# An antibody Fv against a putative pterin-4-alpha-carbinolamine dehydratase

The starting design is an antibody Fv with no well-defined seat on its target, a putative pterin-4-alpha-carbinolamine dehydratase from Actinomycetota. All structures and binding effects described here are computed predictions, not experimental findings.

Target: MADLIDGGRLAAWTAGRAWAQREGGLEREWTFPDFAAALEFVNAVGGLAEAQGHHPDIHLHDWNRVGLRLRTHSAGGITDHDLELAERVDELQDRPDGAG

Starting Fv: VH: QVQLVQSGAEVKKPGSSVKVSCKASGGIYYNGAISWVRQAPGQGLEWMGGIYTFLGLANYAQKFQGRVTITADESTSTAYMELSSLRSEDTAVYYCARLPTTVRPSSDNVAGLFDIWGQGTTVTVSS VL: QSALTQPASVSASPGQSITISCTGTSSDIGGYDYVSWYQQHPGKAPKLLIFDVSKRPSGVSHRFSGSKSGNTASLTISGLQAEDEADYYCASYASSSTWVFGTGTKVTVL

Backbone model:
């Protein structure tokens, strides 16, 4: 279950996405209008993580920035659990503009 | 697709209170902020307040501080706005909206905001 | 907390360009890049035209553009068309998780 993702498959997955591979993990950064908005996002991510039983490193820093780092510690790298969580985090907002 | 559906029109007497609901459906319905905006007849849009739904943190325009209470119920994906001590000048259409109080994650060329408005709820305050 | 100041009305002939100003303070427009613009036709809910000062949602005509300088944001409508006749509102983040709308501008197509 905690099998590492094939490098080619992982490269294909990250293509066109905002997640980047870095030192055996997936990382993404967000910027918010203020601390309250950043904290609201952290709580939404926390809810997803608890629901899936898979938890990211969460870095709320510089008052309005949030960095996430996803990896599976027991596997020593990136697994399908990390991809699943990343996809759900991306879904926390509806499809970006184009509907409005 | 996220939709915001509001409760129906209300007729109220001065001095009473009104509570308008705003139910979200589709997508991640409560991710972000729900704002309340009113528009009196022939007048412009006026932001009343909003709520960060996960934090339960509500913020209000100073004009309405003390008379407005905004809440959210995550189990039903519904936000509420209650306005007390109603006066005739509170007669208006009340909108809920998902406004740019929530910053979308931005990483590439476009991370647009999908701005969704409820249909509006007419509140009439008359003696 | 004071409404952002917009001209009450602007009119022009089809094909012309107009610019609507939206003036606030250093606590809102001048302090943040979270300015948005909305179009409202009679009897309808407002519709987002511009966000983050100058970004257009997909499906919004390239004829709409936004900018700001100092405490003033601007919406420009080029190639004015009959369907652009509507009310237009700006909005800005106003610190402490609050927002403020402009006073509104009625655009008339002559």
């Amino acid at each position: 279950m905690a099998d590492l993702i094939d490098g080619g498959r992982l490269a294909a997955w990250t293509a066109g996405r905002a997640w980047a591979q870095r030192e055996g993990g997936l990382e993404r950064e967000w910027t918010f209008p203020d601390f309250a908005a950043a904290l609201e996002f952290v709580n939404a991510v926390g809810g997803l993580a608890e629901a899936q039983g898979h938890h990211p490193d969460i870095h709320l820093h510089d008052w309005n920035r949030v960095g996430l780092r996803l990896r599976t510690h027991s596997a020593g790298g990136i697994t399908d659990h990390d991809l699943e969580l990343a996809e759900r985090v991306d879904e926390l907002q509806d499809r970006p503009d184009g509907a409005g | 697709q996220v939709q915001l559906v509001q409760s129906g029109a209300e007729v109220k007497k001065p001095g009473s209170s009104v509570k308008v609901s705003c139910k979200a459906s589709g997508g991640i319905y409560y991710n972000g902020a729900i704002s309340w905006v009113r528009q009196a007849p022939g007048q412009g849009l006026e932001w009343m307040g909003g709520i960060y739904t996960f934090l339960g943190l509500a913020n209000y325009a100073q004009k309405f501080q003390g008379r407005v209470t905004i809440t959210a119920d995550e189990s039903t994906s519904t936000a509420y706005m209650e306005l007390s001590s109603l006066r005739s000048e509170d007669t208006a259409v009340y909108y809920c909206a998902r406004l740019p109080t929530t910053v979308r994650p931005s990483s590439d060329n476009v991370a647009g905001l999908f701005d969704i408005w409820g249909q509006g709820t007419t509140v009439t305050v008359s003696s | 907390q004071s409404a952002l100041t917009q001209p009450a009305s602007v009119s022009a002939s089809p094909g012309q360009s107009i610019t609507i100003s939206c003036t606030g303070t250093s606590s809102d427009i001048g302090g943040y890049d979270y300015v948005s613009w909305y179009q409202q036709h009679p009897g309808k809910a407002p519709k987002l035209l511009i966000f983050d000062v100058s970004k257009r949602p997909s499906g919004v005509s390239h004829r709409f553009s936004g900018s700001k300088s100092g405490n003033t944001a601007s919406l420009t409508i080029s190639g004015l068309q009959a369907e652009d006749e509507a009310d237009y509102y700006c909005a800005s983040y106003a610190s402490s998780s609050t927002w403020v709308f402009g006073t509104g501008t009625k655009v008339t197509v002559l």

HC and LC denote the binder's heavy and light chains, each numbered sequentially. Every design is made from the incumbent, the best so far, and compared with it.

## CDR-H2 and the surrounding loops

The first design carries HC p.Tyr52Val in CDR-H2, where the tyrosine has no assignable contacts. It ranks worse. The position of the Fv remains uncertain, so no interaction explains the decline.

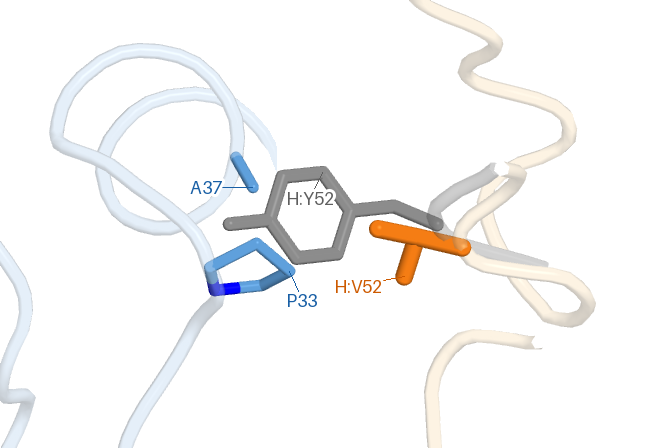
HC p.Tyr52Val is superposed near target Pro33 and Ala37, with the old side chain gray, the new one orange and target residues blue. Dashes in these pictures mark polar contacts in a single prediction; the text follows the consensus of the predictions, so the two can differ.

HC p.Phe114Leu in CDR-H3 and LC p.Tyr93Lys in CDR-L3 replace two aromatics with no known partners. The pair ranks worse. No reliable placement emerges, and neither substitution can be singled out.

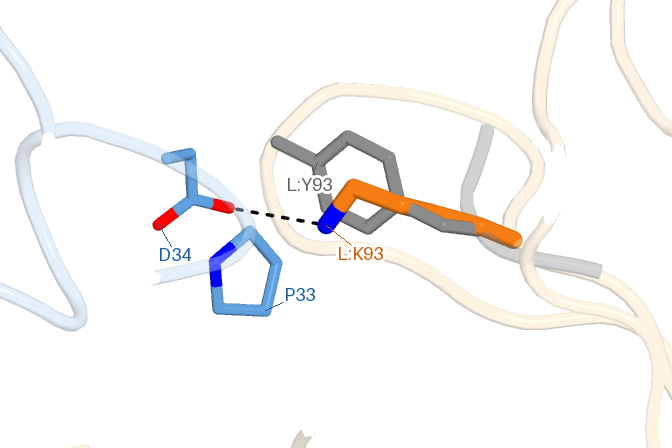
LC p.Tyr93Lys appears with target Pro33 and Asp34.

Next, HC p.Leu55His in CDR-H2 accompanies the framework substitution LC p.Phe51Tyr, again without established contacts. This more polar design ranks worse and is still unplaced, leaving the cause open.

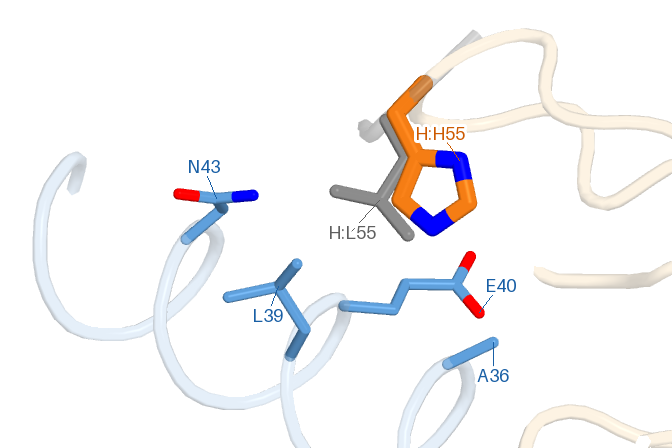
HC p.Leu55His is shown with target Ala36, Leu39, Glu40 and Asn43.

HC p.Ile28Leu exchanges isomers at a CDR-H1 position with no identified partner. The ranking is about level and the orientation unresolved, so the starting design stays.

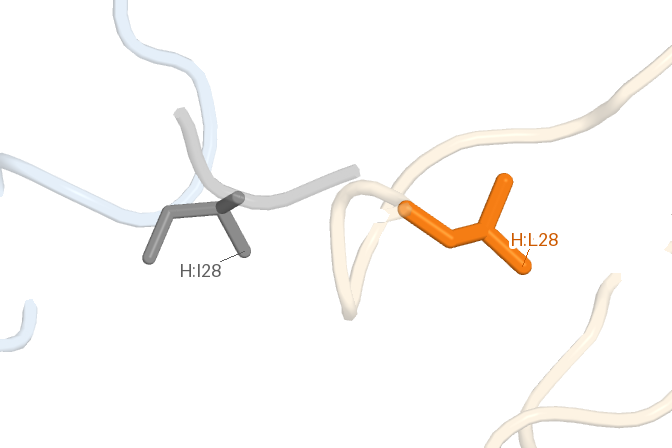
HC p.Ile28Leu is superposed, with no target residue close enough to draw.

HC p.Phe54Leu replaces a CDR-H2 ring whose contacts are likewise undefined. The design ranks better and becomes the incumbent. The Fv now has a definite seat: HC Leu54 lies against helical target residues Glu40, Asn43 and Ala44, with a backbone hydrogen bond to Glu40. The smaller side chain probably lets the loop settle closer to the helix.

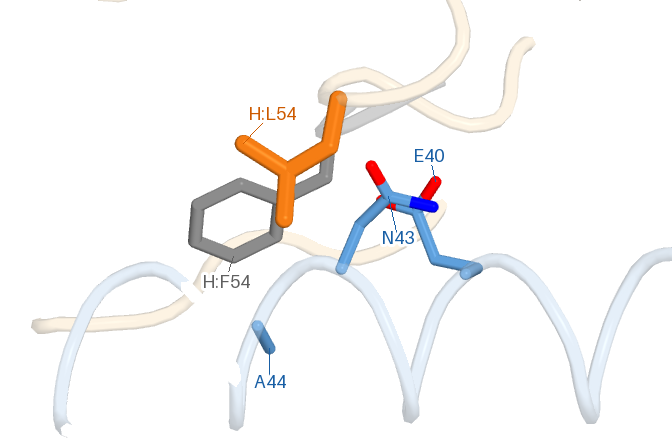
HC p.Phe54Leu is drawn with target Glu40, Asn43 and Ala44.

## The heavy-chain loops and CDR-L2

HC p.Tyr52Phe is combined with HC p.Thr101Phe in CDR-H3. The tyrosine rests on target Ala36, Ala37 and Glu40, while the threonine grazes Ala37. The design ranks about the same and is set aside. In a shifted pose, HC Phe52 keeps all three partners, suggesting that the hydroxyl is dispensable, and HC Phe101 only brushes target Phe32 and Gln93.

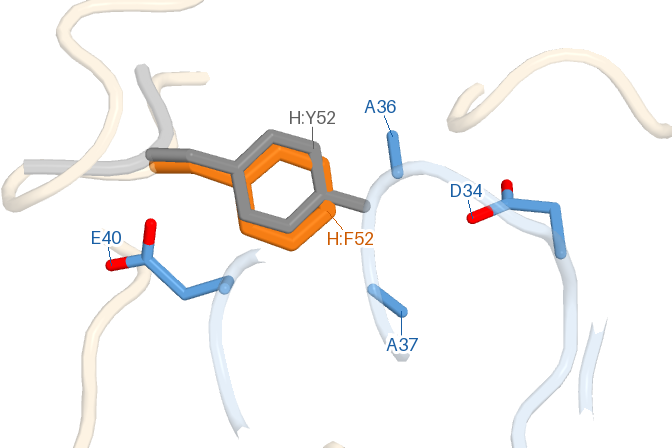
HC p.Tyr52Phe appears with target Asp34, Ala36, Ala37 and Glu40.

HC p.Tyr29Phe alters a CDR-H1 ring lying on target Leu48, and LC p.Arg56Gly removes a CDR-L2 side chain with no lasting contact. The ranking hardly moves, and the incumbent stays. The Fv shifts and neither new residue holds the target, so the Leu48 contact seems to contribute little.

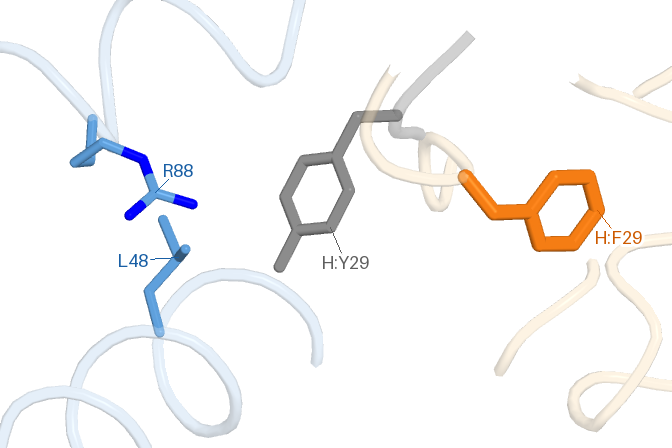
HC p.Tyr29Phe is shown with target Leu48 and Arg88.

HC p.Tyr52Ala removes the ring covering target Ala36, Ala37 and Glu40, while HC p.Val103Arg replaces a CDR-H3 residue skimming target Gln93. This design ranks far worse, and its placement becomes uncertain. Lost aromatic packing would fit the valine and phenylalanine results at HC 52, though the arginine may also contribute.

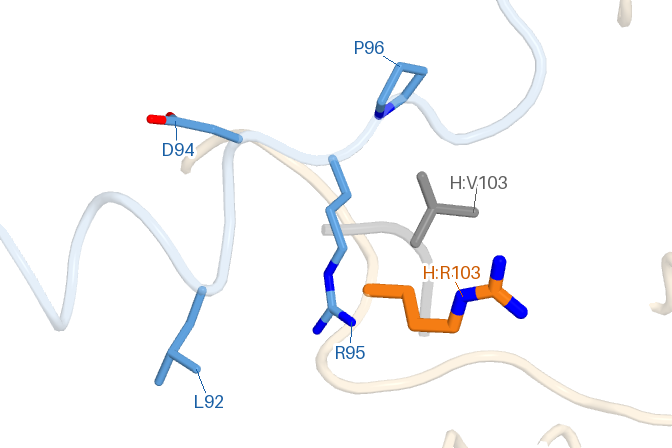
HC p.Val103Arg is drawn with target Leu92, Asp94, Arg95 and Pro96.

HC p.Leu55Tyr comes with HC p.Ser106Gln in CDR-H3. The leucine nestles against target Leu39 and Glu40, with a backbone hydrogen bond to the latter; the serine just reaches target Arg95. The result ranks far worse. No dependable pose survives, perhaps because tyrosine crowds the helix, although the glutamine's part is unknown.

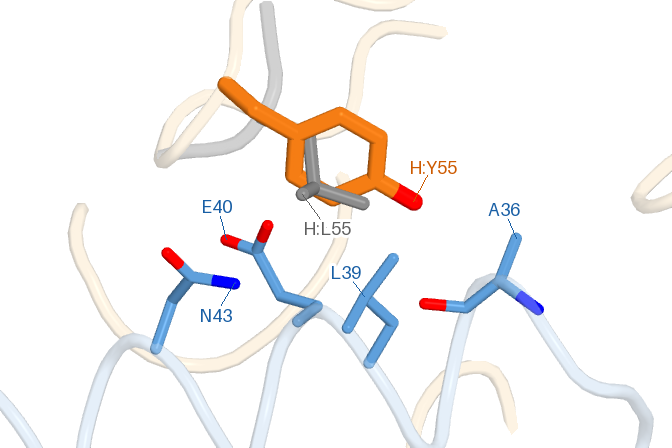
HC p.Leu55Tyr is superposed beside target Ala36, Leu39, Glu40 and Asn43.

HC p.Pro105Asp changes a CDR-H3 proline resting on target Arg95 and Pro96. It ranks level with the incumbent and is not retained. The Fv moves, the aspartate glances off target Arg28 and Glu29, and HC Tyr30 leaves target Leu92. This part of the loop apparently tolerates more than one arrangement.

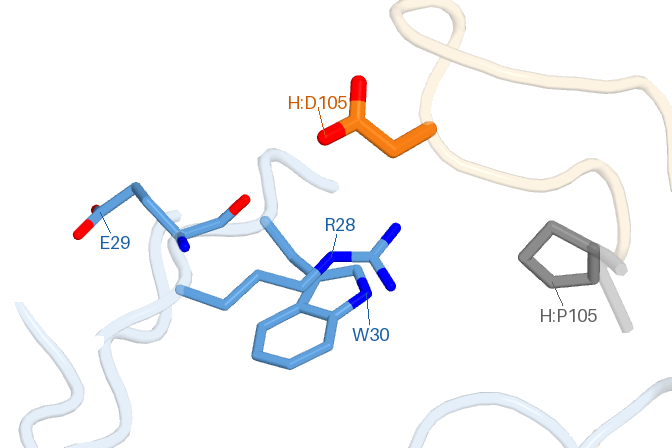
HC p.Pro105Asp is superposed near target Arg28, Glu29 and Trp30.

## CDR-H1, CDR-H2 and CDR-L1

HC p.Gly32Asp alters a CDR-H1 glycine lightly touching target Glu40, and LC p.Tyr34Gln replaces a CDR-L1 ring lying against target Pro33. Together they rank far worse, with no settled pose. Charge repulsion and lost ring packing are both plausible causes.

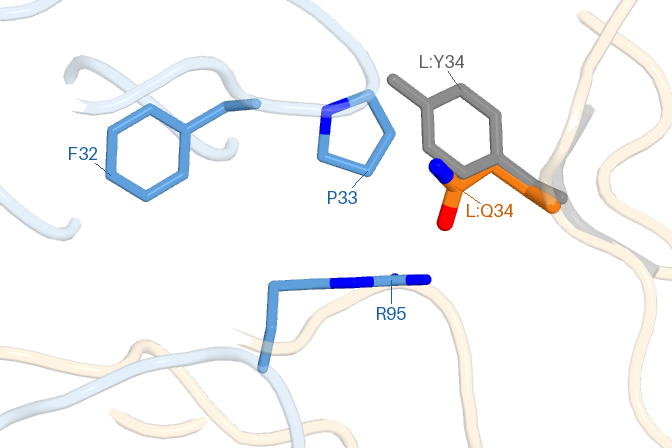
LC p.Tyr34Gln is superposed beside target Phe32, Pro33 and Arg95.

HC p.Thr53Val and HC p.Leu55Arg change two CDR-H2 residues that make backbone hydrogen bonds to target Glu40, the leucine also meeting Leu39. The design ranks far worse. Its placement is no longer clear, despite a positive charge offered to the glutamate. The arginine may be too long, or the threonine hydroxyl may support the loop's shape.

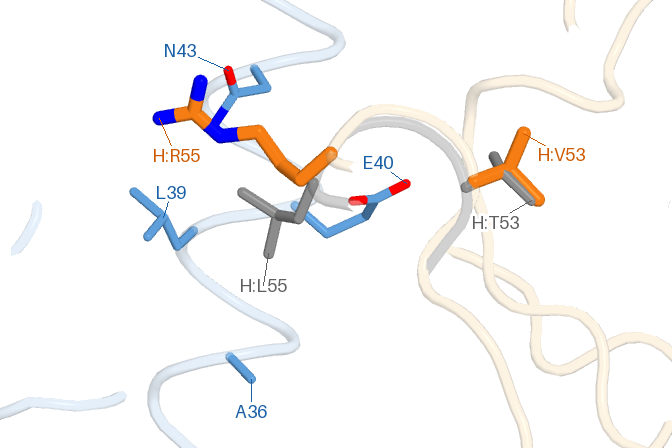
HC p.Thr53Val and HC p.Leu55Arg are superposed near target Ala36, Leu39, Glu40 and Asn43.

HC p.Gly32Asp now appears alone, replacing the glycine at the edge of target Glu40. It ranks far worse. The aspartate suffices to unsettle the complex, probably by bringing two carboxylates together, so the earlier pairing says little about LC Gln34.

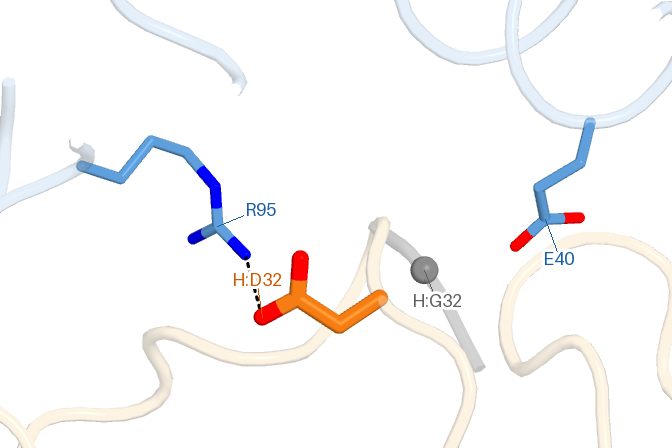
HC p.Gly32Asp is shown with target Glu40 and Arg95.

## CDR-H3 and its neighbors

HC p.Thr101Phe returns, this time with HC p.Gly112Leu, also in CDR-H3. The threonine grazes target Ala37, and the glycine has no persistent partner. The design ranks far better and takes over as incumbent.

In a shifted pose, HC Phe101 packs against target Phe32, Glu40, Phe41 and Gln93, and forms a main-chain hydrogen bond with Asp94. HC Leu112 meets target Pro33, and HC Val103 settles on target Gln93. HC Asp108 and Val110 both pair backbone to backbone with target strand residue Thr31. Nonpolar burial and strand pairing likely reinforce each other. Since HC Phe101 brought no gain alongside HC Phe52, and HC Leu112 is never tested alone, the credit belongs to the pair.

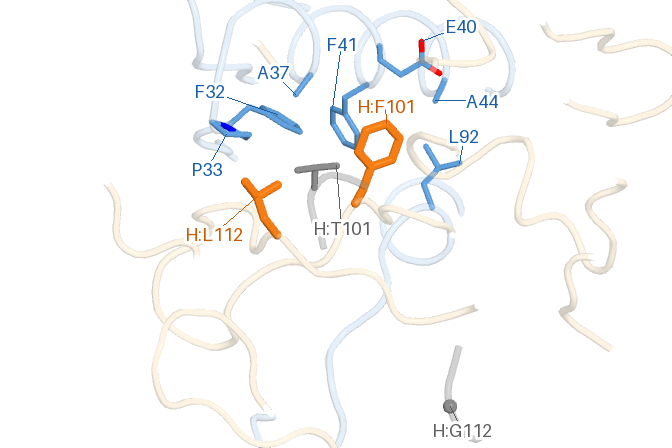
HC p.Thr101Phe and HC p.Gly112Leu are superposed among target Phe32, Pro33, Ala37, Glu40, Phe41, Ala44 and Leu92.

HC p.Gly32Pro and HC p.Leu55Thr revisit the glycine bordering target Glu40 and the leucine against Leu39 and Glu40. This combination ranks better, and both substitutions carry forward. HC Thr55 keeps the leucine's contacts, reaches target Asn43 and adds a hydrogen bond to Glu40, while HC Leu57 gains target Ala36. A compact hydroxyl side chain plausibly suits the glutamate, and the uncharged proline, still only grazing it, may stiffen CDR-H1. Their shares cannot be separated.

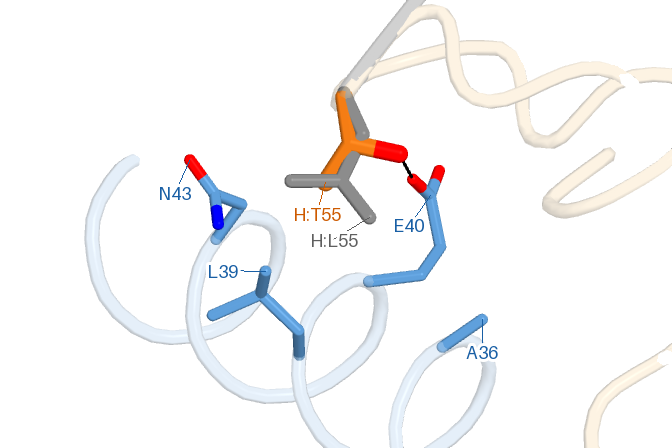
HC p.Leu55Thr is drawn with target Ala36, Leu39, Glu40 and Asn43.

HC p.Tyr29Lys is joined by LC p.Tyr34Phe, LC p.Lys55Arg in CDR-L2 and LC p.Ser96Arg in CDR-L3. In the incumbent, HC Tyr29 and LC Lys55 have no stable partners, LC Tyr34 rests on target Pro33, and LC Ser96 brushes target Asp34. The design ranks better, and all four are kept.

HC Lys29 forms a salt bridge with target Asp94, and LC Arg55 another with target Asp97. LC Phe34 and Arg96 keep their predecessors' contacts. HC Tyr30, HC Val110 and LC Phe51 gain packing on target Glu40, Trp30 and Asp97, respectively. Charge complementarity with the acidic loop is a likely reason, though no substitution is isolated.

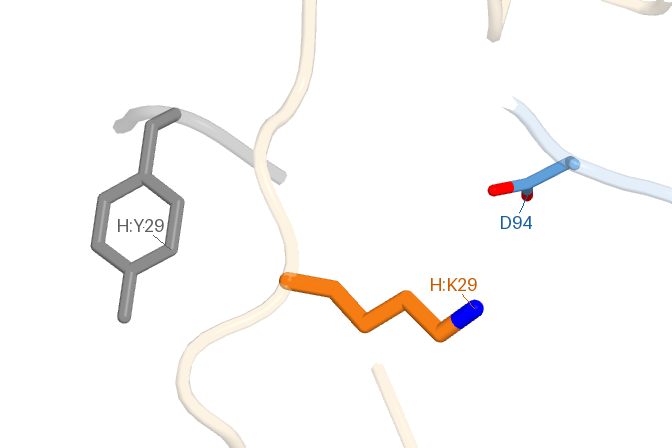
HC p.Tyr29Lys is superposed beside target Asp94.

## The whole interface

This last design is the best overall. It ranks far better than the start, and its interface is predicted with confidence.

Final Fv: VH: QVQLVQSGAEVKKPGSSVKVSCKASGGIKYNPAISWVRQAPGQGLEWMGGIYTLTGLANYAQKFQGRVTITADESTSTAYMELSSLRSEDTAVYYCARLPFTVRPSSDNVALLFDIWGQGTTVTVSS VL: QSALTQPASVSASPGQSITISCTGTSSDIGGYDFVSWYQQHPGKAPKLLIFDVSRRPSGVSHRFSGSKSGNTASLTISGLQAEDEADYYCASYASRSTWVFGTGTKVTVL

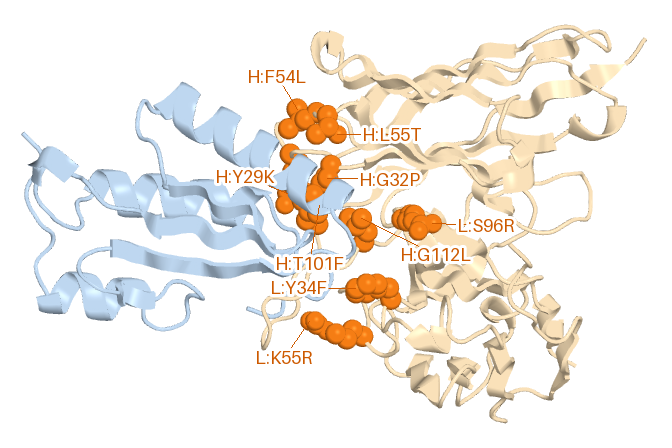
The final complex shows the target in pale blue, the binder in pale orange and side chains that differ from the start as orange spheres.

On the target helix around Glu40, the predictions favor a ring at HC 52, leucine at HC 54 and a small hydrogen-bonding threonine at HC 55. They favor phenylalanine at HC 101 against target Phe32 and Phe41, introduced with leucine at HC 112, and backbone pairing of HC 108 and 110 with target Thr31. Target Pro33 is covered by aromatics at LC 34 and 93, while LC Tyr93 and Ser97 hydrogen-bond to target Asp34.

The target's acidic loop is best matched by positive side chains: HC Lys29 and Arg98 at Asp94, and LC Arg55 at Asp97. HC Asp115 remains a possible, untested source of repulsion near target Asp94. The predictions disfavor aspartate at HC 32 and, less certainly, small side chains at HC 52 and bulky ones at HC 55.